Side-chain replacements in a minibinder against a HIT domain-containing protein

The binder covers a surface of loops, two helical stretches and a few strand residues on a HIT domain-containing protein from the Terrabacteria group. All structures and outcomes here are computed predictions, and no binding has been measured.

Target sequence: MESESPGERPDCLACGLAAGTVPLLGGTLLRSPHWTVEHCVGPLGVGTLIVKPLRHITGVHELGVEEGAELGPLLTRVTTAVRTAVGDECEQVYVCLWSHAGRVPGHIHFVVQPARTSDIDRHGGAYGPGLQGALFAEGAEPETAAVEEFCGRVRRALGAG

Starting minibinder, 94 residues: GESFAEIFRRARRAVPGLSDAELLATAREAYALLVRKVGEMDEDDLDALVELFQAVAESPEARDFLRRVRIYSDYLGMGSRNRRRVLDRVLAGD

Here is the predicted structure of the unmutated complex.
């Protein structure tokens, strides 16, 4: 079914994370036949998850039929788990693809990001792309313990459903 | 008022007196400004920022911060051509 294995492109961070050749804080949260789910590396806040295909592709239009068929139910399941894990201050869970293969090939990945009331308030009411940009501009990588604790909550939410 | 280039050059002149923690804080603040305002910076502004980042990146922690945000910018699709150009010029000796 899958035409490529994880880690097929050794110069691709997403492939390395999926194959385990690059360390992954929080570990794999969910894996389907064609997709993997993990905590986002980089400074987008505790609780931002990545949903990405195992195959190295750089555009959504490149998804095969089976990859595409898995995506909708997977995103629903993951966004529900994130919302449950965050709790009452979760105003929204954004699902965005900003992967940009223009100048540099980019293994696509969906960023599944909770929009917390506290983050919105401390950034002047920013939401949507403005909130994402504000968190990124801080450059603060999430603390290990916080990521691991959040990932534990996600796993419990995934298991309860 | 004061241009971004003037702000960055003034910050650069202060660098010799800064602790490692202050150098990292300067890198974080200048980076946040770059992310928010890159579209308002001209080439002189960007050149002055490169000089500031080069100065603070003498601190290993500040250099590591700049390296990591450069990698994450490409991975997460949160970049711009000019932000990439600035960081690549600073990190070229790596």
């Amino acid at each position: 079914m899958e035409s490529e294995s994880p880690g097929e492109r050794p110069d691709c961070l997403a492939c390395g994370l999926a194959a385990g050749t690059v360390p992954l804080l929080g570990g794999t949260l969910l894996r389907s036949p064609h997709w993997t789910v993990e905590h986002c590396v980089g400074p987008l806040g505790v609780g931002t998850l990545i949903v990405k295909p195992l195959r190295h592709i750089t555009g959504v239009h490149e998804l095969g039929v089976e990859e595409g068929a898995e995506l909708g139910p997977l995103l629903t399941r993951v966004t529900t788990a994130v919302r449950t894990a965050v709790g009452d201050e979760c105003e929204q869970v954004y699902v965005c693809l900003w992967s940009h293969a223009g100048r540099v090939p980019g293994h696509i990945h969906f960023v599944v990001q909770p929009a917390r009331t506290s983050d919105i308030d401390r950034h002047g009411g920013a939401y949507g792309p403005g909130l994402q940009g504000a968190l990124f501009a801080e450059g603060a990588e999430p603390e290990t313990a916080a990521v691991e604790e959040f990932c534990g909550r996600v796993r419990r939410a995934l298991g309860a459903g | 008022g004061e241009s971004f280039a003037e702000i960055f050059r003034r910050a650069r002149r202060a660098v010799p007196g800064l602790s490692d923690a202050e150098l990292l804080a300067t890198a974080r603040e200048a980076y946040a400004l770059l992310v928010r305002k890159v579209g308002e910076m001209d080439e002189d502004d960007l050149d002055a920022l490169v000089e500031l980042f080069q100065a603070v990146a003498e601190s290993p922690e500040a250099r590591d911060f700049l390296r990591r945000v450069r990698i994450y910018s490409d991975y997460l699709g949160m970049g711009s051509r000019n932000r990439r150009r600035v960081l690549d010029r600073v990190l070229a000796g790596d």

Each mutant is made from, and compared with, the best design so far, called the parent. Replacements are always in the binder.

Tyr75Trp enlarges a helix 4 residue that rests against target Leu13, Ala14, Val41 and His109, with a hydrogen bond from its backbone to His109. If it goes ahead, the parent is predicted to remain the better binder. The mutant has no reliable placement on the target, possibly because the indole fits this site poorly.

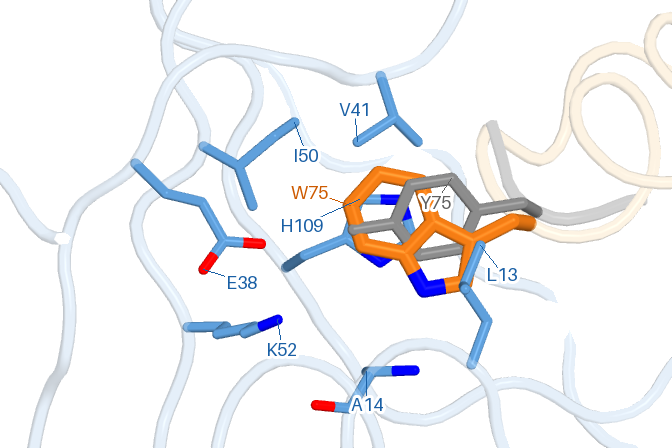
Tyr75Trp, with the old side chain gray, the new one orange and target residues blue, including Leu13, Ala14, Val41 and His109. The close-ups each come from a single predicted structure, whose polar contacts are dashed; the description keeps to bonds found in a majority of the models.

Val69His changes a helix 4 residue that only grazes target Phe136. Were the binder to take it on, the predicted result would be a large improvement in binding. The histidine meets target Pro43 and Gly139 and hydrogen bonds to Glu141, so its longer, polar side chain likely uses surface that valine cannot reach. Elsewhere, binder Val35, Arg36 and Asp74 gain contacts, while Phe65 loses one. This mutant becomes the parent.

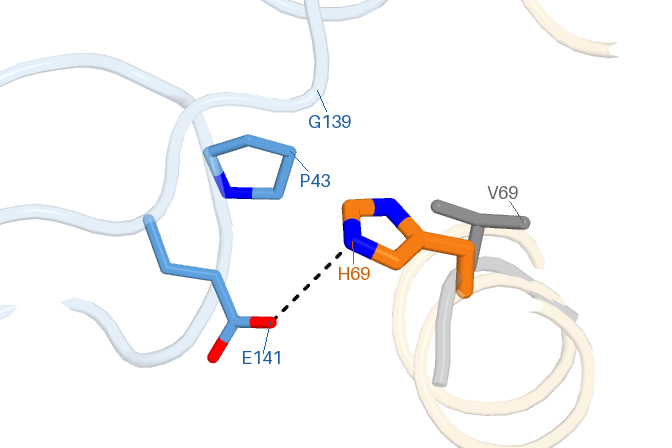
Val69His with target Pro43, Gly139 and Glu141.

Asp74Tyr replaces a helix 4 acid that lies against target Val104. Per the model, it probably impairs recognition of the target severely. No dependable bound arrangement emerges, and either the added bulk or the lost charge could be responsible.

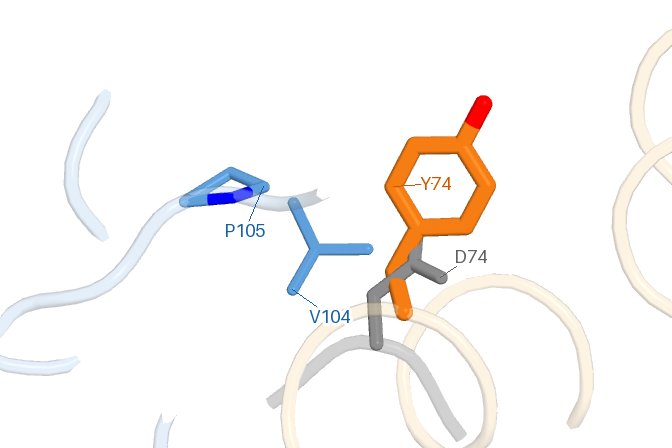
Asp74Tyr laid onto the parent's pose, beside target Val104 and Pro105.

Tyr75Leu removes the ring that sits among target Leu13, Ala14, Val41 and His109. The expectation is that it weakens binding greatly. The model cannot place this mutant with confidence, which suggests that a hydrophobic side chain is insufficient here without tyrosine's shape.

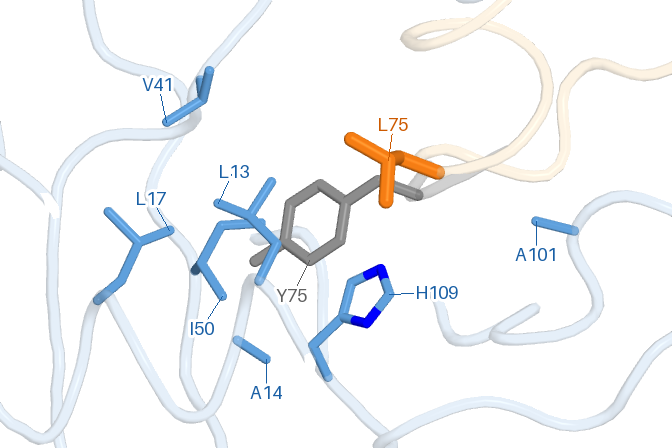
Tyr75Leu with target Leu13, Ala14, Val41 and His109.

Leu76Phe/Gly77Met alters the end of helix 4, where the leucine touches target Cys40, Leu44 and Phe136, and the next loop, where the glycine brushes target Trp98. Per the model, the pair probably lowers affinity sharply. The bound position is uncertain. Crowding is plausible, but this mutant cannot assign it to either replacement.

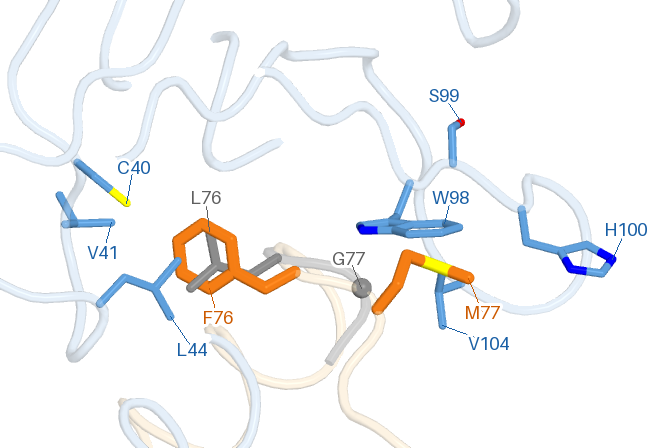
Leu76Phe/Gly77Met with target Cys40, Leu44 and Trp98.

Tyr31Trp enlarges a helix 2 ring that just reaches target Phe136. With this replacement, the parent is predicted to be outperformed by a wide margin. Trp31 lies against target Phe136, and its broader aromatic face likely closes a gap. Binder His69 also shifts its hydrogen bond from target Glu141 to the Gly139 backbone. The replacement is carried forward.

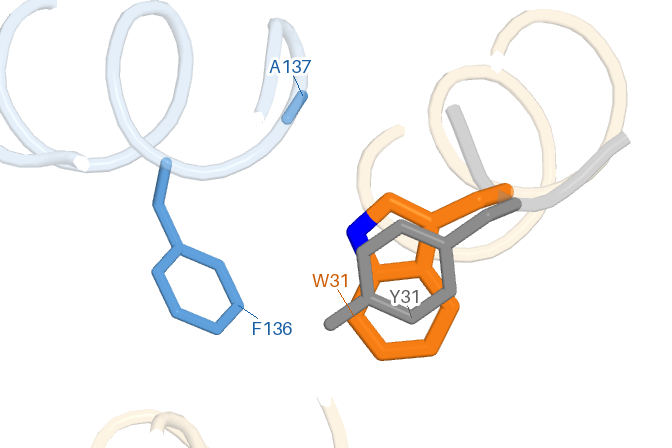
Tyr31Trp with target Phe136 and Ala137.

Arg36Leu changes a helix 2 residue that, in this parent, skims target Ala137. Were the binder to adopt it, predicted binding would be about the same. Leucine sits more closely on Ala137, and binder Arg28 gains a hydrogen bond to the target Glu138 backbone, but these contacts seem to add little. Arg36 stays.

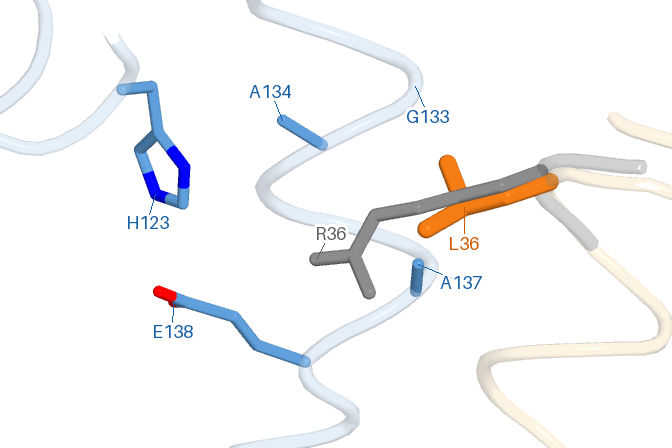
Arg36Leu with target Ala134, Ala137 and Glu138.

Tyr75Trp returns in the parent carrying His69 and Trp31, where the tyrosine still touches target Leu13, Ala14, Val41 and His109. Per the model, it probably harms recognition a great deal. The tryptophan keeps those partners and the backbone hydrogen bond, and adds target Ile50. The contacts do not explain the loss, though a strained fit is possible.

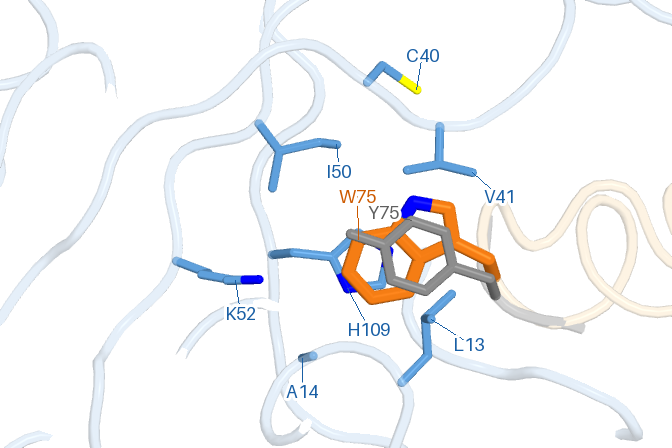
Tyr75Trp with target Leu13, Ala14, Val41, Ile50 and His109.

Arg68Glu reverses the charge of a helix 4 residue that lies along target Glu141 and forms a salt bridge with it. The prediction is that it weakens binding. Two acids now sit close together, so repulsion likely takes the place of attraction. Binder His69 also loses contact with that target glutamate.

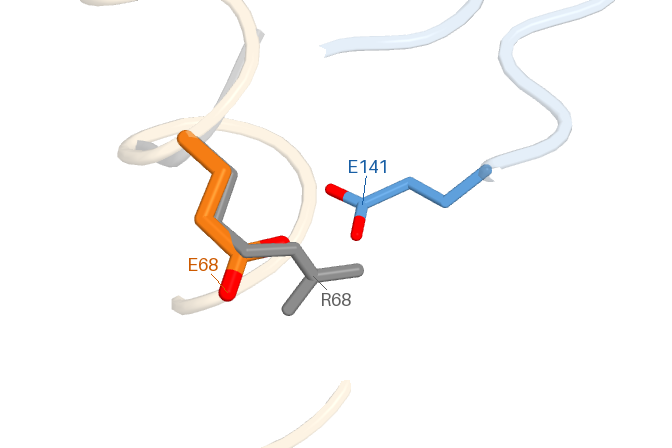
Arg68Glu with target Glu141.

Ser73Tyr/Met78Phe replaces a helix 4 serine at the edge of target Phe136 and a loop methionine touching target Leu44, Gln132 and Phe136. Per the model, the pair probably reduces affinity substantially. Both rings contact Phe136, and Phe78 keeps the methionine's other partners while adding target Gly133. They may crowd one patch, but their separate effects are unknown.

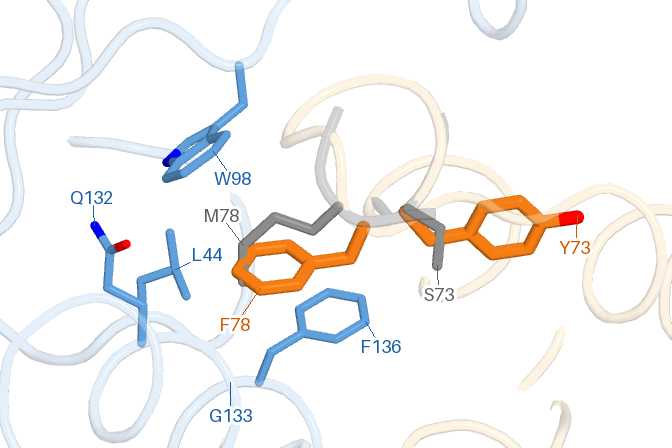
Ser73Tyr/Met78Phe with target Leu44, Gln132, Gly133 and Phe136.

Ser59Arg/Ser73Met changes a loop serine with no lasting target contact and the serine bordering target Phe136. If both go ahead, the parent is expected to be outperformed as a binder. Arg59 finds no consistent partner and Met73 only grazes Phe136, but binder Trp31 now touches target Ala137 and hydrogen bonds to the backbones of Phe136 and Ala137. The benefit may be indirect, through better seating of Trp31, and neither replacement can be credited alone. Both are carried forward.

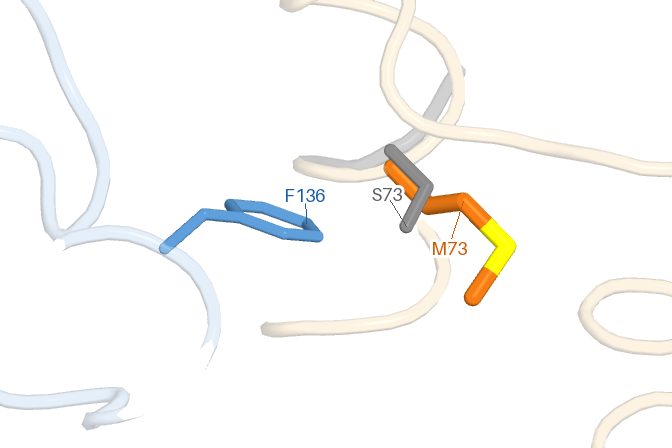
Ser73Met with target Phe136.

Gly77Met, now alone, adds a side chain where the binder loop brushes target Trp98. Were the binder to take it on, the modelled result would be weaker binding. Methionine does settle against Trp98, so the cost may lie in the loop, which could need glycine's backbone freedom.

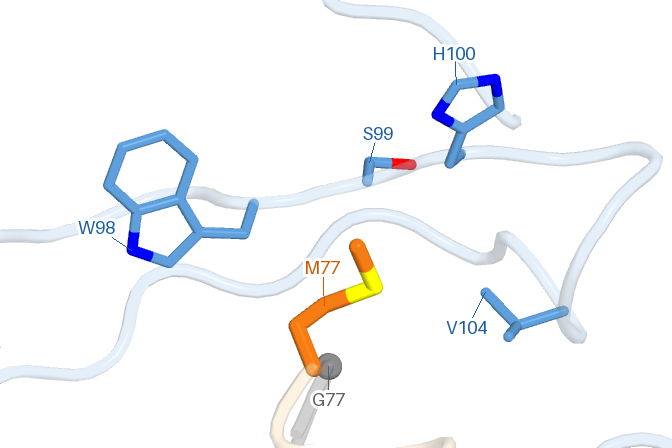
Gly77Met with target Trp98, Ser99, His100 and Val104.

Arg84Gln neutralizes a helix 5 residue near the like charge of target Arg103. Per the model, it probably leaves recognition much as it is. The glutamine lightly touches target Val104, and the repulsion it removes is presumably minor. The parent keeps Arg84.

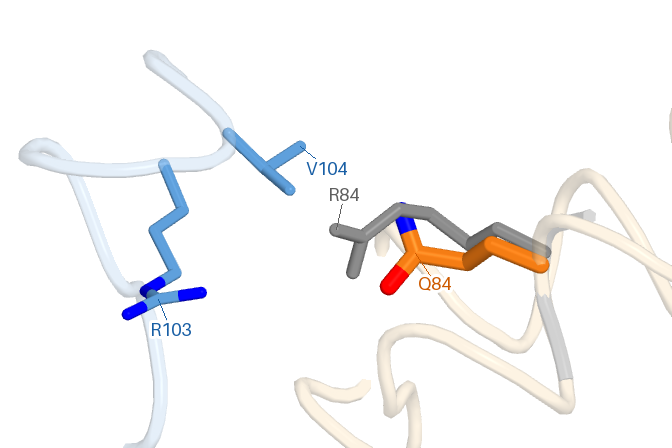
Arg84Gln with target Arg103 and Val104.

Trp31Val shrinks the helix 2 residue that covers target Phe136 and Ala137 and hydrogen bonds to their backbones. The expectation is that binding weakens greatly. Valine holds no regular contact with the target, consistent with a need for tryptophan's reach. Binder Tyr72 and Met73 pick up contact with target Phe136, apparently without compensating, and binder His69 loses target Pro43.

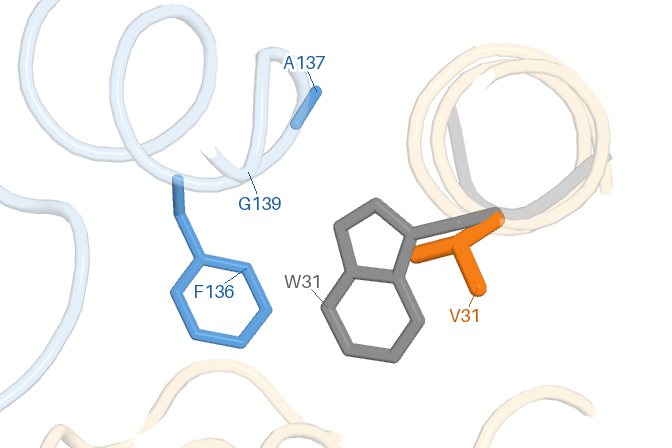
Trp31Val with target Phe136, Ala137 and Gly139.

Asp74Leu swaps the acid beside target Val104 for a similarly shaped hydrophobic residue. Per the model, it probably lowers affinity. Leucine still touches Val104 and binder Met73 and Leu76 gain contacts, but Trp31 loses its hydrogen bond to target Ala137. Since tyrosine also fares poorly here, the negative charge may matter, perhaps because target Arg103 is nearby, although no salt bridge is seen.

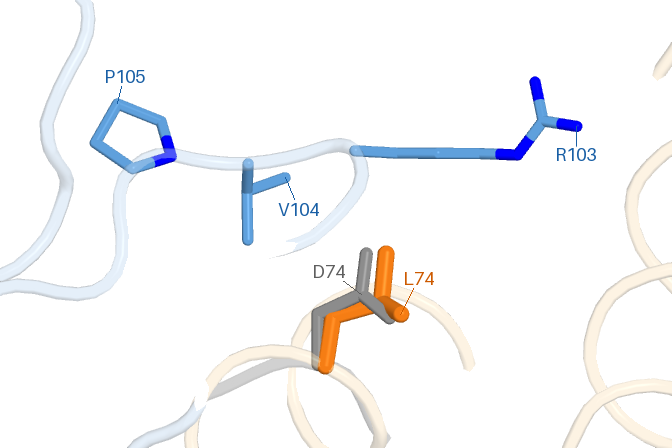
Asp74Leu with target Arg103, Val104 and Pro105.

Phe65Tyr adds a hydroxyl to a helix 4 ring in glancing contact with target Gly139. If it goes ahead, the parent is predicted to be roughly matched. Tyr65 hydrogen bonds to the Gly139 backbone, while binder Arg28 gives up that bond for one to the target Glu138 backbone and a contact with Ala140. This looks like an even trade, and Phe65 stays.

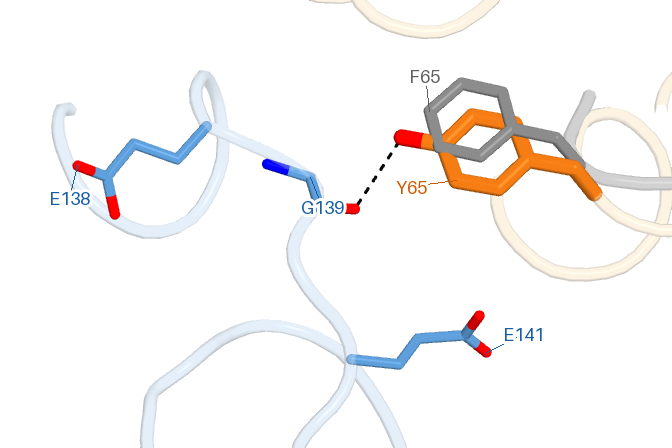
Phe65Tyr with target Glu138, Gly139 and Glu141.

Leu76Val shortens the helix 4 residue lying against target Leu44 and Phe136. Were the binder to adopt it, the predicted result would be a large loss of binding. Valine keeps both partners and binder Met78 gains target Gly133, but Trp31 loses its hydrogen bond to target Ala137. These shifts hardly account for so large an effect. Valine may fill the space less well or suit the helix less.

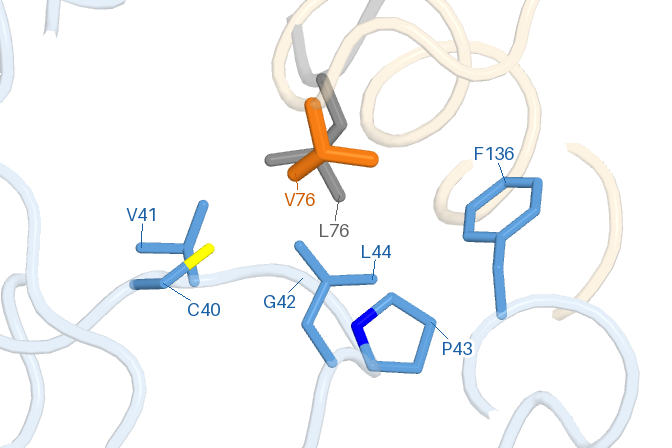
Leu76Val with target Cys40, Leu44 and Phe136.

The best design overall is Tyr31Trp/Ser59Arg/Val69His/Ser73Met, which has a confidently modelled interface and is predicted to bind far better than the start.

Final sequence: GESFAEIFRRARRAVPGLSDAELLATAREAWALLVRKVGEMDEDDLDALVELFQAVAERPEARDFLRRHRIYMDYLGMGSRNRRRVLDRVLAGD

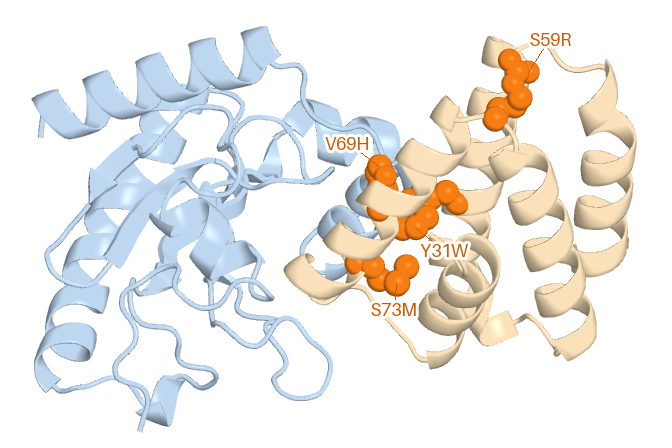
The final complex, with the target pale blue, the binder pale orange and side chains that differ from the start as orange spheres.

The predictions favor an interface carried by binder helices 2 and 4. On helix 2, position 31 does best with tryptophan, which covers target Phe136 and Ala137 and bonds to their backbones. On helix 4, the preferences are histidine at 69 for target Pro43, Gly139 and Glu141, arginine at 68 for target Glu141, aspartate at 74 beside target Val104, tyrosine at 75 among target Leu13, Ala14, Val41 and His109, and leucine at 76 against target Leu44 and Phe136. Binder Tyr72 also spans target Val41 to Pro43 and Glu141, but is never varied. Arg59 and Met73 are favored as a pair, and binder positions 36, 65 and 84 tolerate the replacements tried.

In the binder, the predictions argue against a small residue at 31, an acid at 68, hydrophobic replacements at 74, tryptophan or leucine at 75, valine at 76, methionine in place of Gly77, and aromatic rings at 73 and 78 together.